Client: My target is an EF-hand domain-containing protein from Pentapetalae.

Target sequence: MAEDPQDVADRERIFKRFDANGDGQISSAELGEALKALGSVTAEEVQRMMEEIDTDGDGYISYAEFTEFAKANRGLLRDVAKIF

Starting nanobody: QVQLQESGGGLVQAGGSLRLSCAASGTIVRFLDMGWYRQAPGKQREWVAGISFTGKLNYADFVKGRFTISRDNAKNTVFLQMNSLKPEDTAVYYCNRFIRRRPLPGSPWGKGTQVTVSS

Modelled complex:
Amino acid sequence: MAEDPQDVADRERIFKRFDANGDGQISSAELGEALKALGSVTAEEVQRMMEEIDTDGDGYISYAEFTEFAKANRGLLRDVAKIF
Amino acid sequence: QVQLQESGGGLVQAGGSLRLSCAASGTIVRFLDMGWYRQAPGKQREWVAGISFTGKLNYADFVKGRFTISRDNAKNTVFLQMNSLKPEDTAVYYCNRFIRRRPLPGSPWGKGTQVTVSS
């Protein structure tokens, strides 16, 4: 089943935006910085979000991990795309 | 500064329904784990229901399908639809941000909304 092209484009754009240093991964610090745009989000909440996305537990979100998370949470990613 | 304002409580007969609202400011509830707690006189505050940032729902065992948590992102508001109410549900109801059913440390509580269920 082919994925919606708009979802693919949004996911790539969001990942690139969050990967501030361009190394192909999103660190906990980069996630925390990006999420400041949403208002008051604590480090504990950022850590909770990391735990949902970072499936191998290495403290970084790869594009593969982000993709699997996004495909499982299309509504969330579409709402994120409206902001970022 | 995050502020939470609960409303929608009242006096209702057993078997009745109420819809509670939790209006938030200073944060966007769509992207947070948001939940409901309740406190009856002489008891500790207890978990009722939660909606995670991924949309997963979780309920305390005593709910047994009678309550439904939801959110309206446009209104930045979380709801608790309460059906088949029992006198045991009489309590002040509060919303808050949470981690694994526990209120987020340091997150302020609102004033709550009183629910009273008469037999």

Consultant: Every structure and binding verdict here comes from prediction rather than measurement.

Client: Numbering each chain sequentially, the first trial makes D33E and P105K in the binder. Beneficial, detrimental or neutral?

Consultant: Neutral, by prediction, so the start remains the current lead. In CDR1, the longer E33 keeps the salt bridge to target R48 and adds packing against it. In CDR3, K105 only grazes target E44, where proline packed.

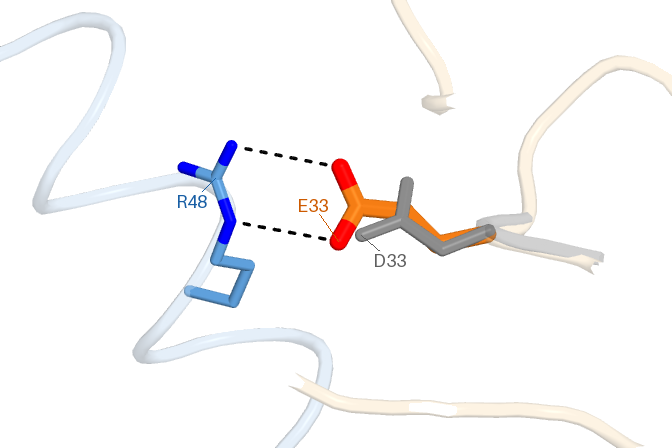
D33E beside target R48, with old side chains gray, new ones orange and target residues blue. Only one of the repeated predictions is pictured each time, with dashes for its possible hydrogen bonds; the text counts only contacts that most of the models share.

Client: Tag the I28M, L32F variant: better, worse or tie?

Consultant: Better in the model, and it becomes the current lead. M28 keeps target L38 and also reaches I83. Where leucine skimmed the surface, F32 packs against target L38, V41, E45 and M49. This broader, largely hydrophobic contact may outweigh the lost hydrogen bonds from binder G26 and T27 to target S40.

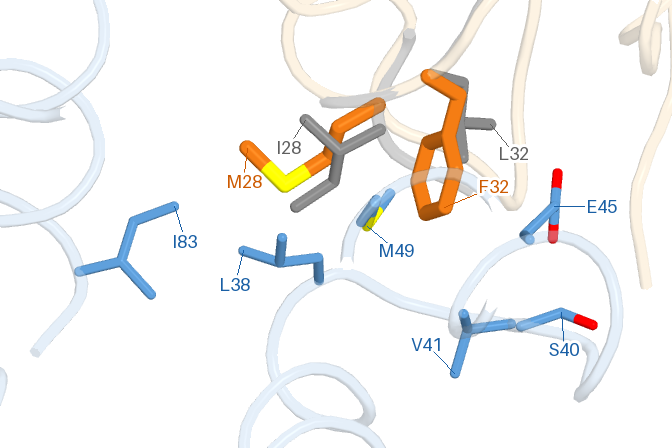
L32F and I28M with target L38, V41, E45, M49 and I83.

Client: Should I order R30I with S52G? Does it bind better or worse?

Consultant: Worse; predicted binding drops. I30 trades a salt bridge to target D79 for packing on D79 and V80, keeping L76. G52, in CDR2, loses a faint touch on target R48. Neighboring contacts shift too, so the cause is unclear.

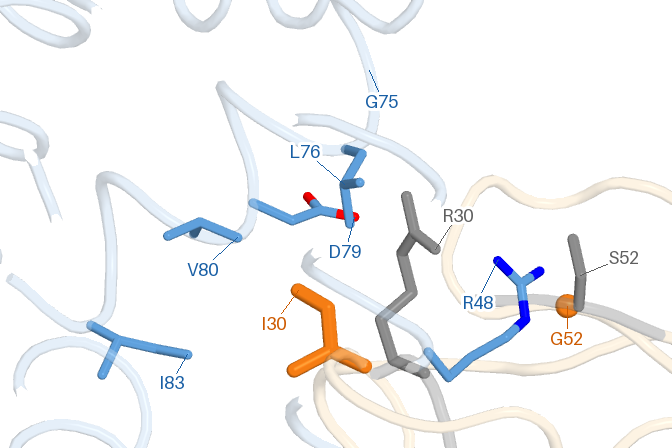
R30I and S52G with target R48, L76, D79 and V80.

Client: Which label fits R30I paired with T27F?

Consultant: Beneficial, as predicted, giving a new current lead. I30 again lies against target L76, D79 and V80, while F27 brushes G39 and S40. Binder G26 regains its backbone hydrogen bond to target S40. Since R30I appears in both a loss and a gain, its accompanying mutation evidently matters.

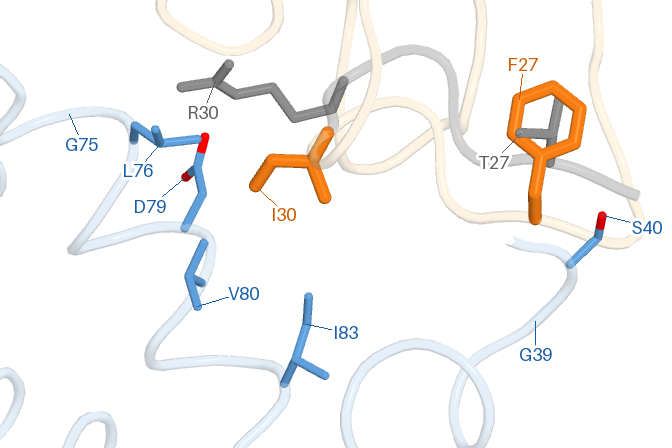
R30I and T27F with target G39, S40, L76, D79 and V80.

Client: How would you tag F27T, I30R and F32N?

Consultant: Far worse, with no reliable binding pose predicted. These undo the last gain and put a small polar amide where F32 packed on target V41 and E45. Lost hydrophobic cover is a plausible cause.

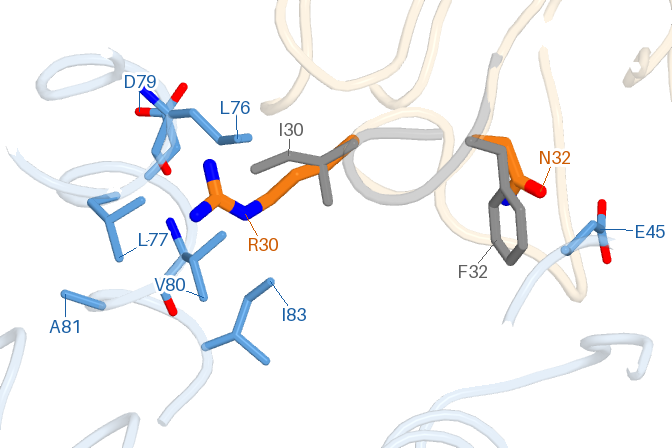
F32N and I30R overlaid on the lead's pose, near target E45, L76, D79 and V80.

Client: Would F31L with R97F bind better or worse?

Consultant: Far worse; the model cannot place it confidently. F31 sat among target L35, L38, V80 and I83, which leucine may fill less well. In CDR3, R97 hydrogen-bonded to target S40 and paired with E45, and phenylalanine's side chain can do neither.

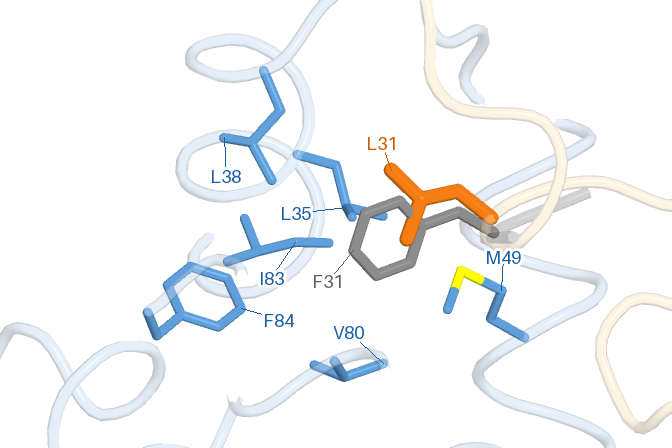
F31L overlaid on the lead's pose, among target L35, L38, V80 and I83.

Client: Your label for F31H, F32L and I99Y?

Consultant: Strongly detrimental, with no dependable predicted pose. Histidine brings polarity to F31's oily site, leucine removes F32's ring, and tyrosine adds bulk where I99 met target E44, E45 and R48. Any could contribute.

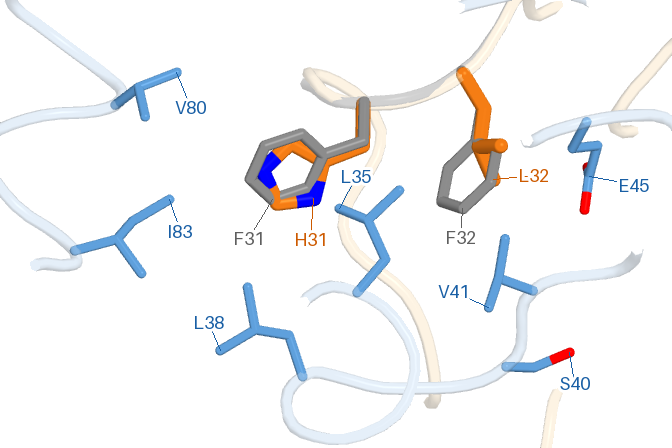
F31H and F32L overlaid on the lead's pose, near target L35, L38, V41 and E45.

Client: Better, worse or tie for D33G with L104F?

Consultant: Much worse, and the computed placement is uncertain. Glycine gives up D33's salt bridge to target R48, while phenylalanine may crowd the spot where L104 rested on target T42 and E45.

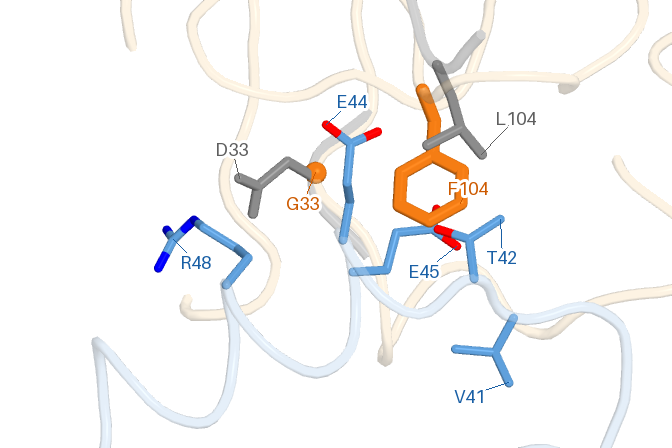
L104F and D33G overlaid on the lead's pose, near target T42, E45 and R48.

Client: Is F27T, M28I and N58T worth ordering?

Consultant: No; expected binding drops sharply. I28 contacts target L38 instead of I83, T27 only skims S40, and position 58 makes no lasting contact either way. Binder F53 loses target L76, and R97 loses a hydrogen bond to S40. These modest shifts don't fully explain so large a fall.

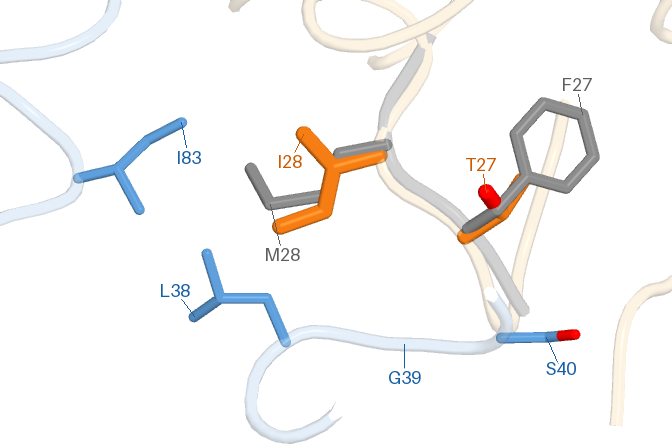
M28I and F27T with target L38, G39, S40 and I83.

Client: Choose a label for G26R with F27G.

Consultant: Detrimental, the prediction says. R26 loses glycine's backbone hydrogen bond to target S40, and G27 only grazes G39. Moving the flexible glycine along may reshape this end of CDR1.

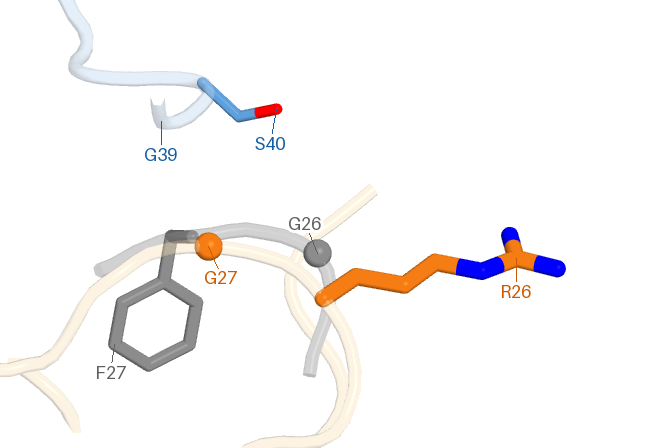
G26R and F27G beside target G39 and S40.

Client: What tag does F31I with R97H get?

Consultant: Far worse, as modelled. The smaller I31 keeps target L35 and L38 and gains M49, but no longer reaches V80 or I83. H97 hydrogen-bonds to target E45, but the salt bridge and the bonds to S40 are gone. Both replacements seem to lack reach.

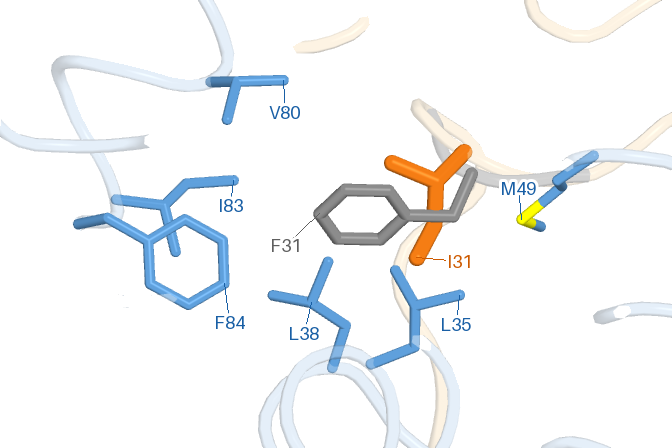
F31I among target L35, L38, M49, V80 and I83.

Client: Would I99L, R101G and P103A bind better or worse?

Consultant: Better; predicted binding improves, and all three enter the current lead. L99 keeps target E44 and R48 but leaves E45. Positions 101 and 103 have no steady target contact before or after. Binder M28 gains target L38 and F31 gains M49, so a change in CDR3 shape might help the binder settle, though no single mutation can be credited.

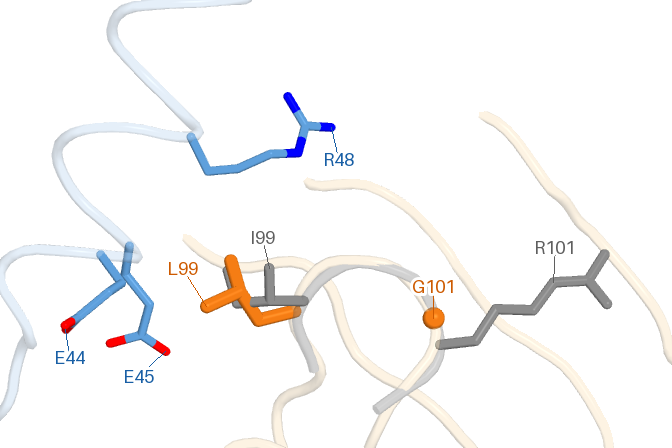
I99L and R101G with target E44, E45 and R48.

Client: How do you label T54P with R97I?

Consultant: Highly detrimental; no convincing pose is predicted. T54 packed on target E52, F69 and N73, and proline may distort its CDR2 backbone. Isoleucine cannot replace R97's charge pairing with target E45 or its hydrogen bond to S40.

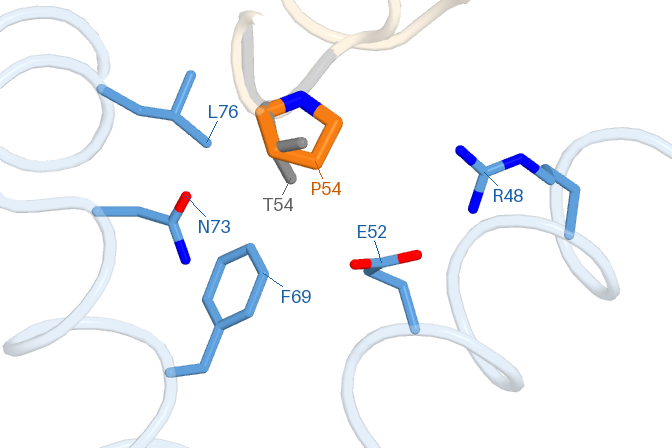
T54P overlaid on the lead's pose, near target E52, F69 and N73.

Client: And your tag for F32Y with F53T?

Consultant: Far worse, without a trustworthy modelled pose. F53 spanned target R48, M49, E52, F69 and L76, probably too much surface for threonine to cover. Y32 adds a hydroxyl to the ring beside target V41 and E45, with an effect I can't separate.

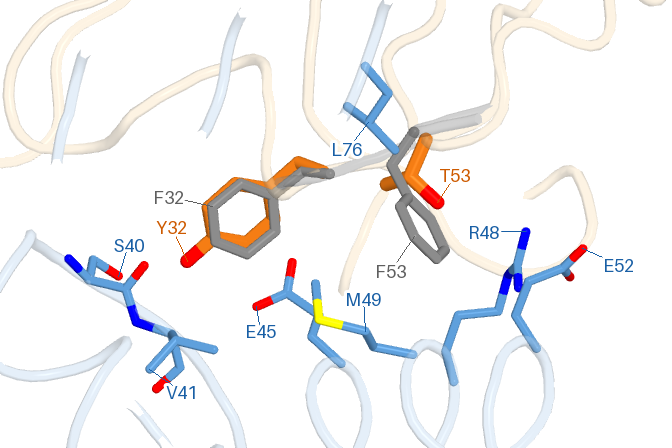
F53T and F32Y overlaid on the lead's pose, near target V41, E45, M49 and L76.

Client: If I order F27I with L99F, should binding rise or fall?

Consultant: It is predicted to fall steeply. I27 packs on target S40, and F99 keeps E44 and R48, but binder R97 loses its hydrogen bond and packing with S40. Either new side chain might displace it.

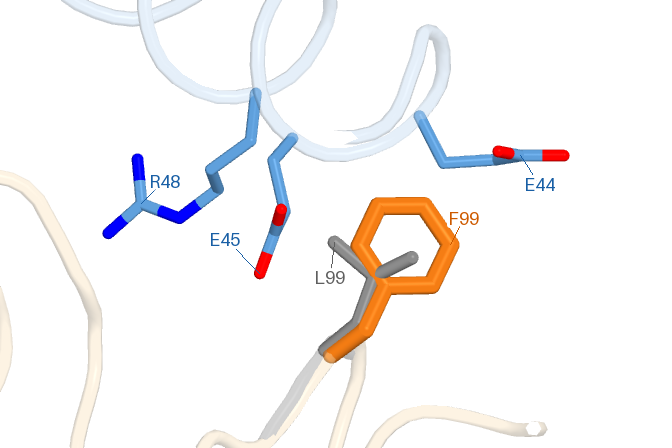
L99F against target E44, E45 and R48.

Client: Beneficial, detrimental or neutral for F31S, F53L and R97F?

Consultant: Severely detrimental; the prediction finds no secure placement. Serine likely leaves F31's hydrophobic site unfilled, leucine shrinks F53's broad contact, and phenylalanine removes the charge facing target E45.

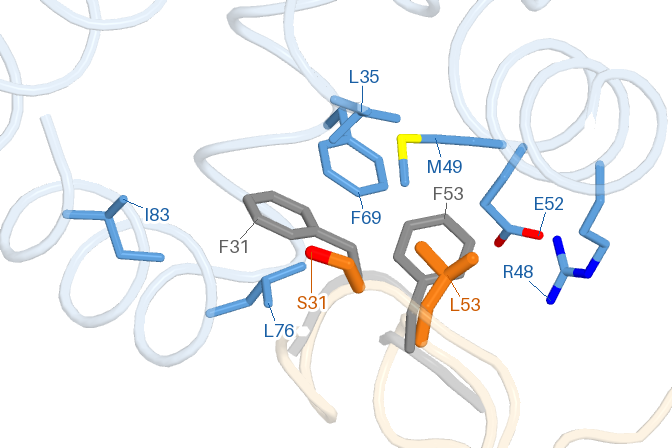
F31S and F53L overlaid on the lead's pose, near target L35, M49, F69 and I83.

Client: Tag I30R with F32N.

Consultant: Far worse, again lacking a reliable computed pose. I30 packed on target L76, D79 and V80, and F32 on V41 and E45. F27 stays this time, so making these two positions polar appears sufficient to unsettle the interface.

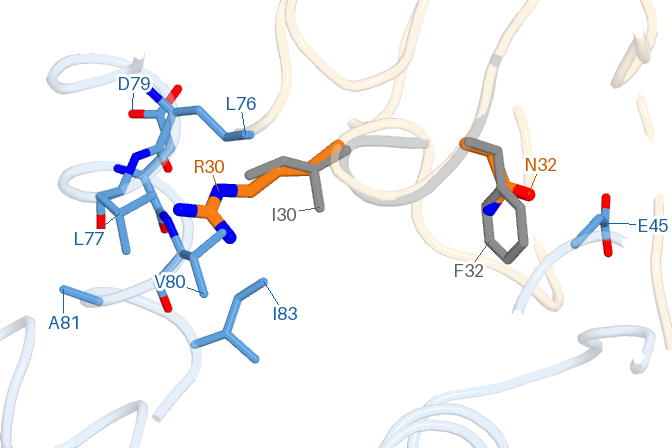
I30R and F32N overlaid on the lead's pose, near target E45, L76, D79 and V80.

Client: Would I30R, F32L and L99I bind better or worse?

Consultant: Worse; expected binding drops. R30 recovers the salt bridge to target D79 but leaves V80. L32 still meets target V41 and E45, and I99 keeps E44 and R48, while binder F31 loses L35 and M49. A pose survives with R30 here, which points toward F32N in the earlier collapses, though position 99 also differs from the previous trial.

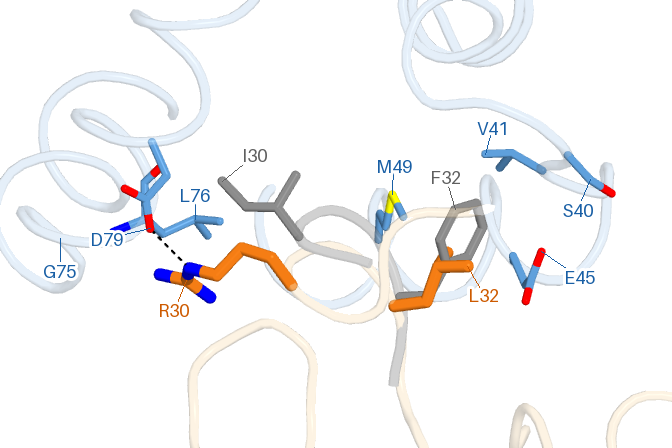
I30R and F32L with target V41, E45, L76 and D79.

Client: Which design comes out best overall?

Consultant: The one carrying T27F, I28M, R30I, L32F, I99L, R101G and P103A. It is predicted to bind far better than the start, with a confidently modelled interface.

Final sequence: QVQLQESGGGLVQAGGSLRLSCAASGFMVIFFDMGWYRQAPGKQREWVAGISFTGKLNYADFVKGRFTISRDNAKNTVFLQMNSLKPEDTAVYYCNRFLRGRALPGSPWGKGTQVTVSS

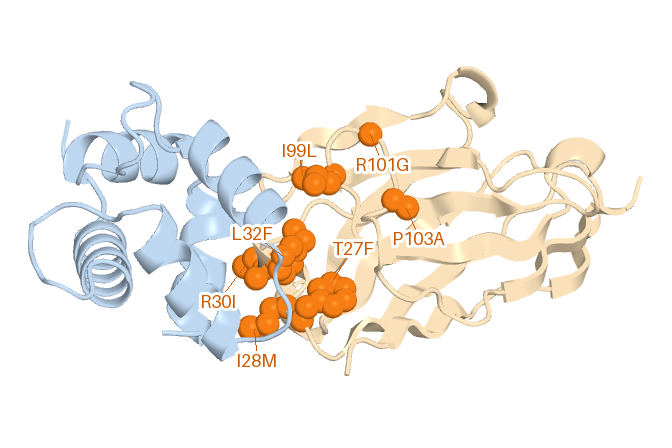
The final complex, target pale blue and binder pale orange, with side chains changed from the start as orange spheres.

Client: What does this target want from a binder?

Consultant: The predictions favor hydrophobic side chains against its helices. Binder F31 covers target L35, L38, M49, V80, I83 and F84, flanked by M28, I30 and F32. Binder F53 supplies another ring against target M49, F69 and L76.

Around that core, they favor complementary charges: binder R97 with target E45, an acid at 33 with R48, K56 with E52, and R100 with E51. Binder G26 and R97 hydrogen-bond to target S40, while leucines at 99 and 104 cover the region from T42 to R48.

Avoid shrinking F31 or F53, making position 32 polar, replacing R97, or putting rings at 99 or 104. Those mutations all came with others, so each warning is an inference from combinations predicted to bind worse.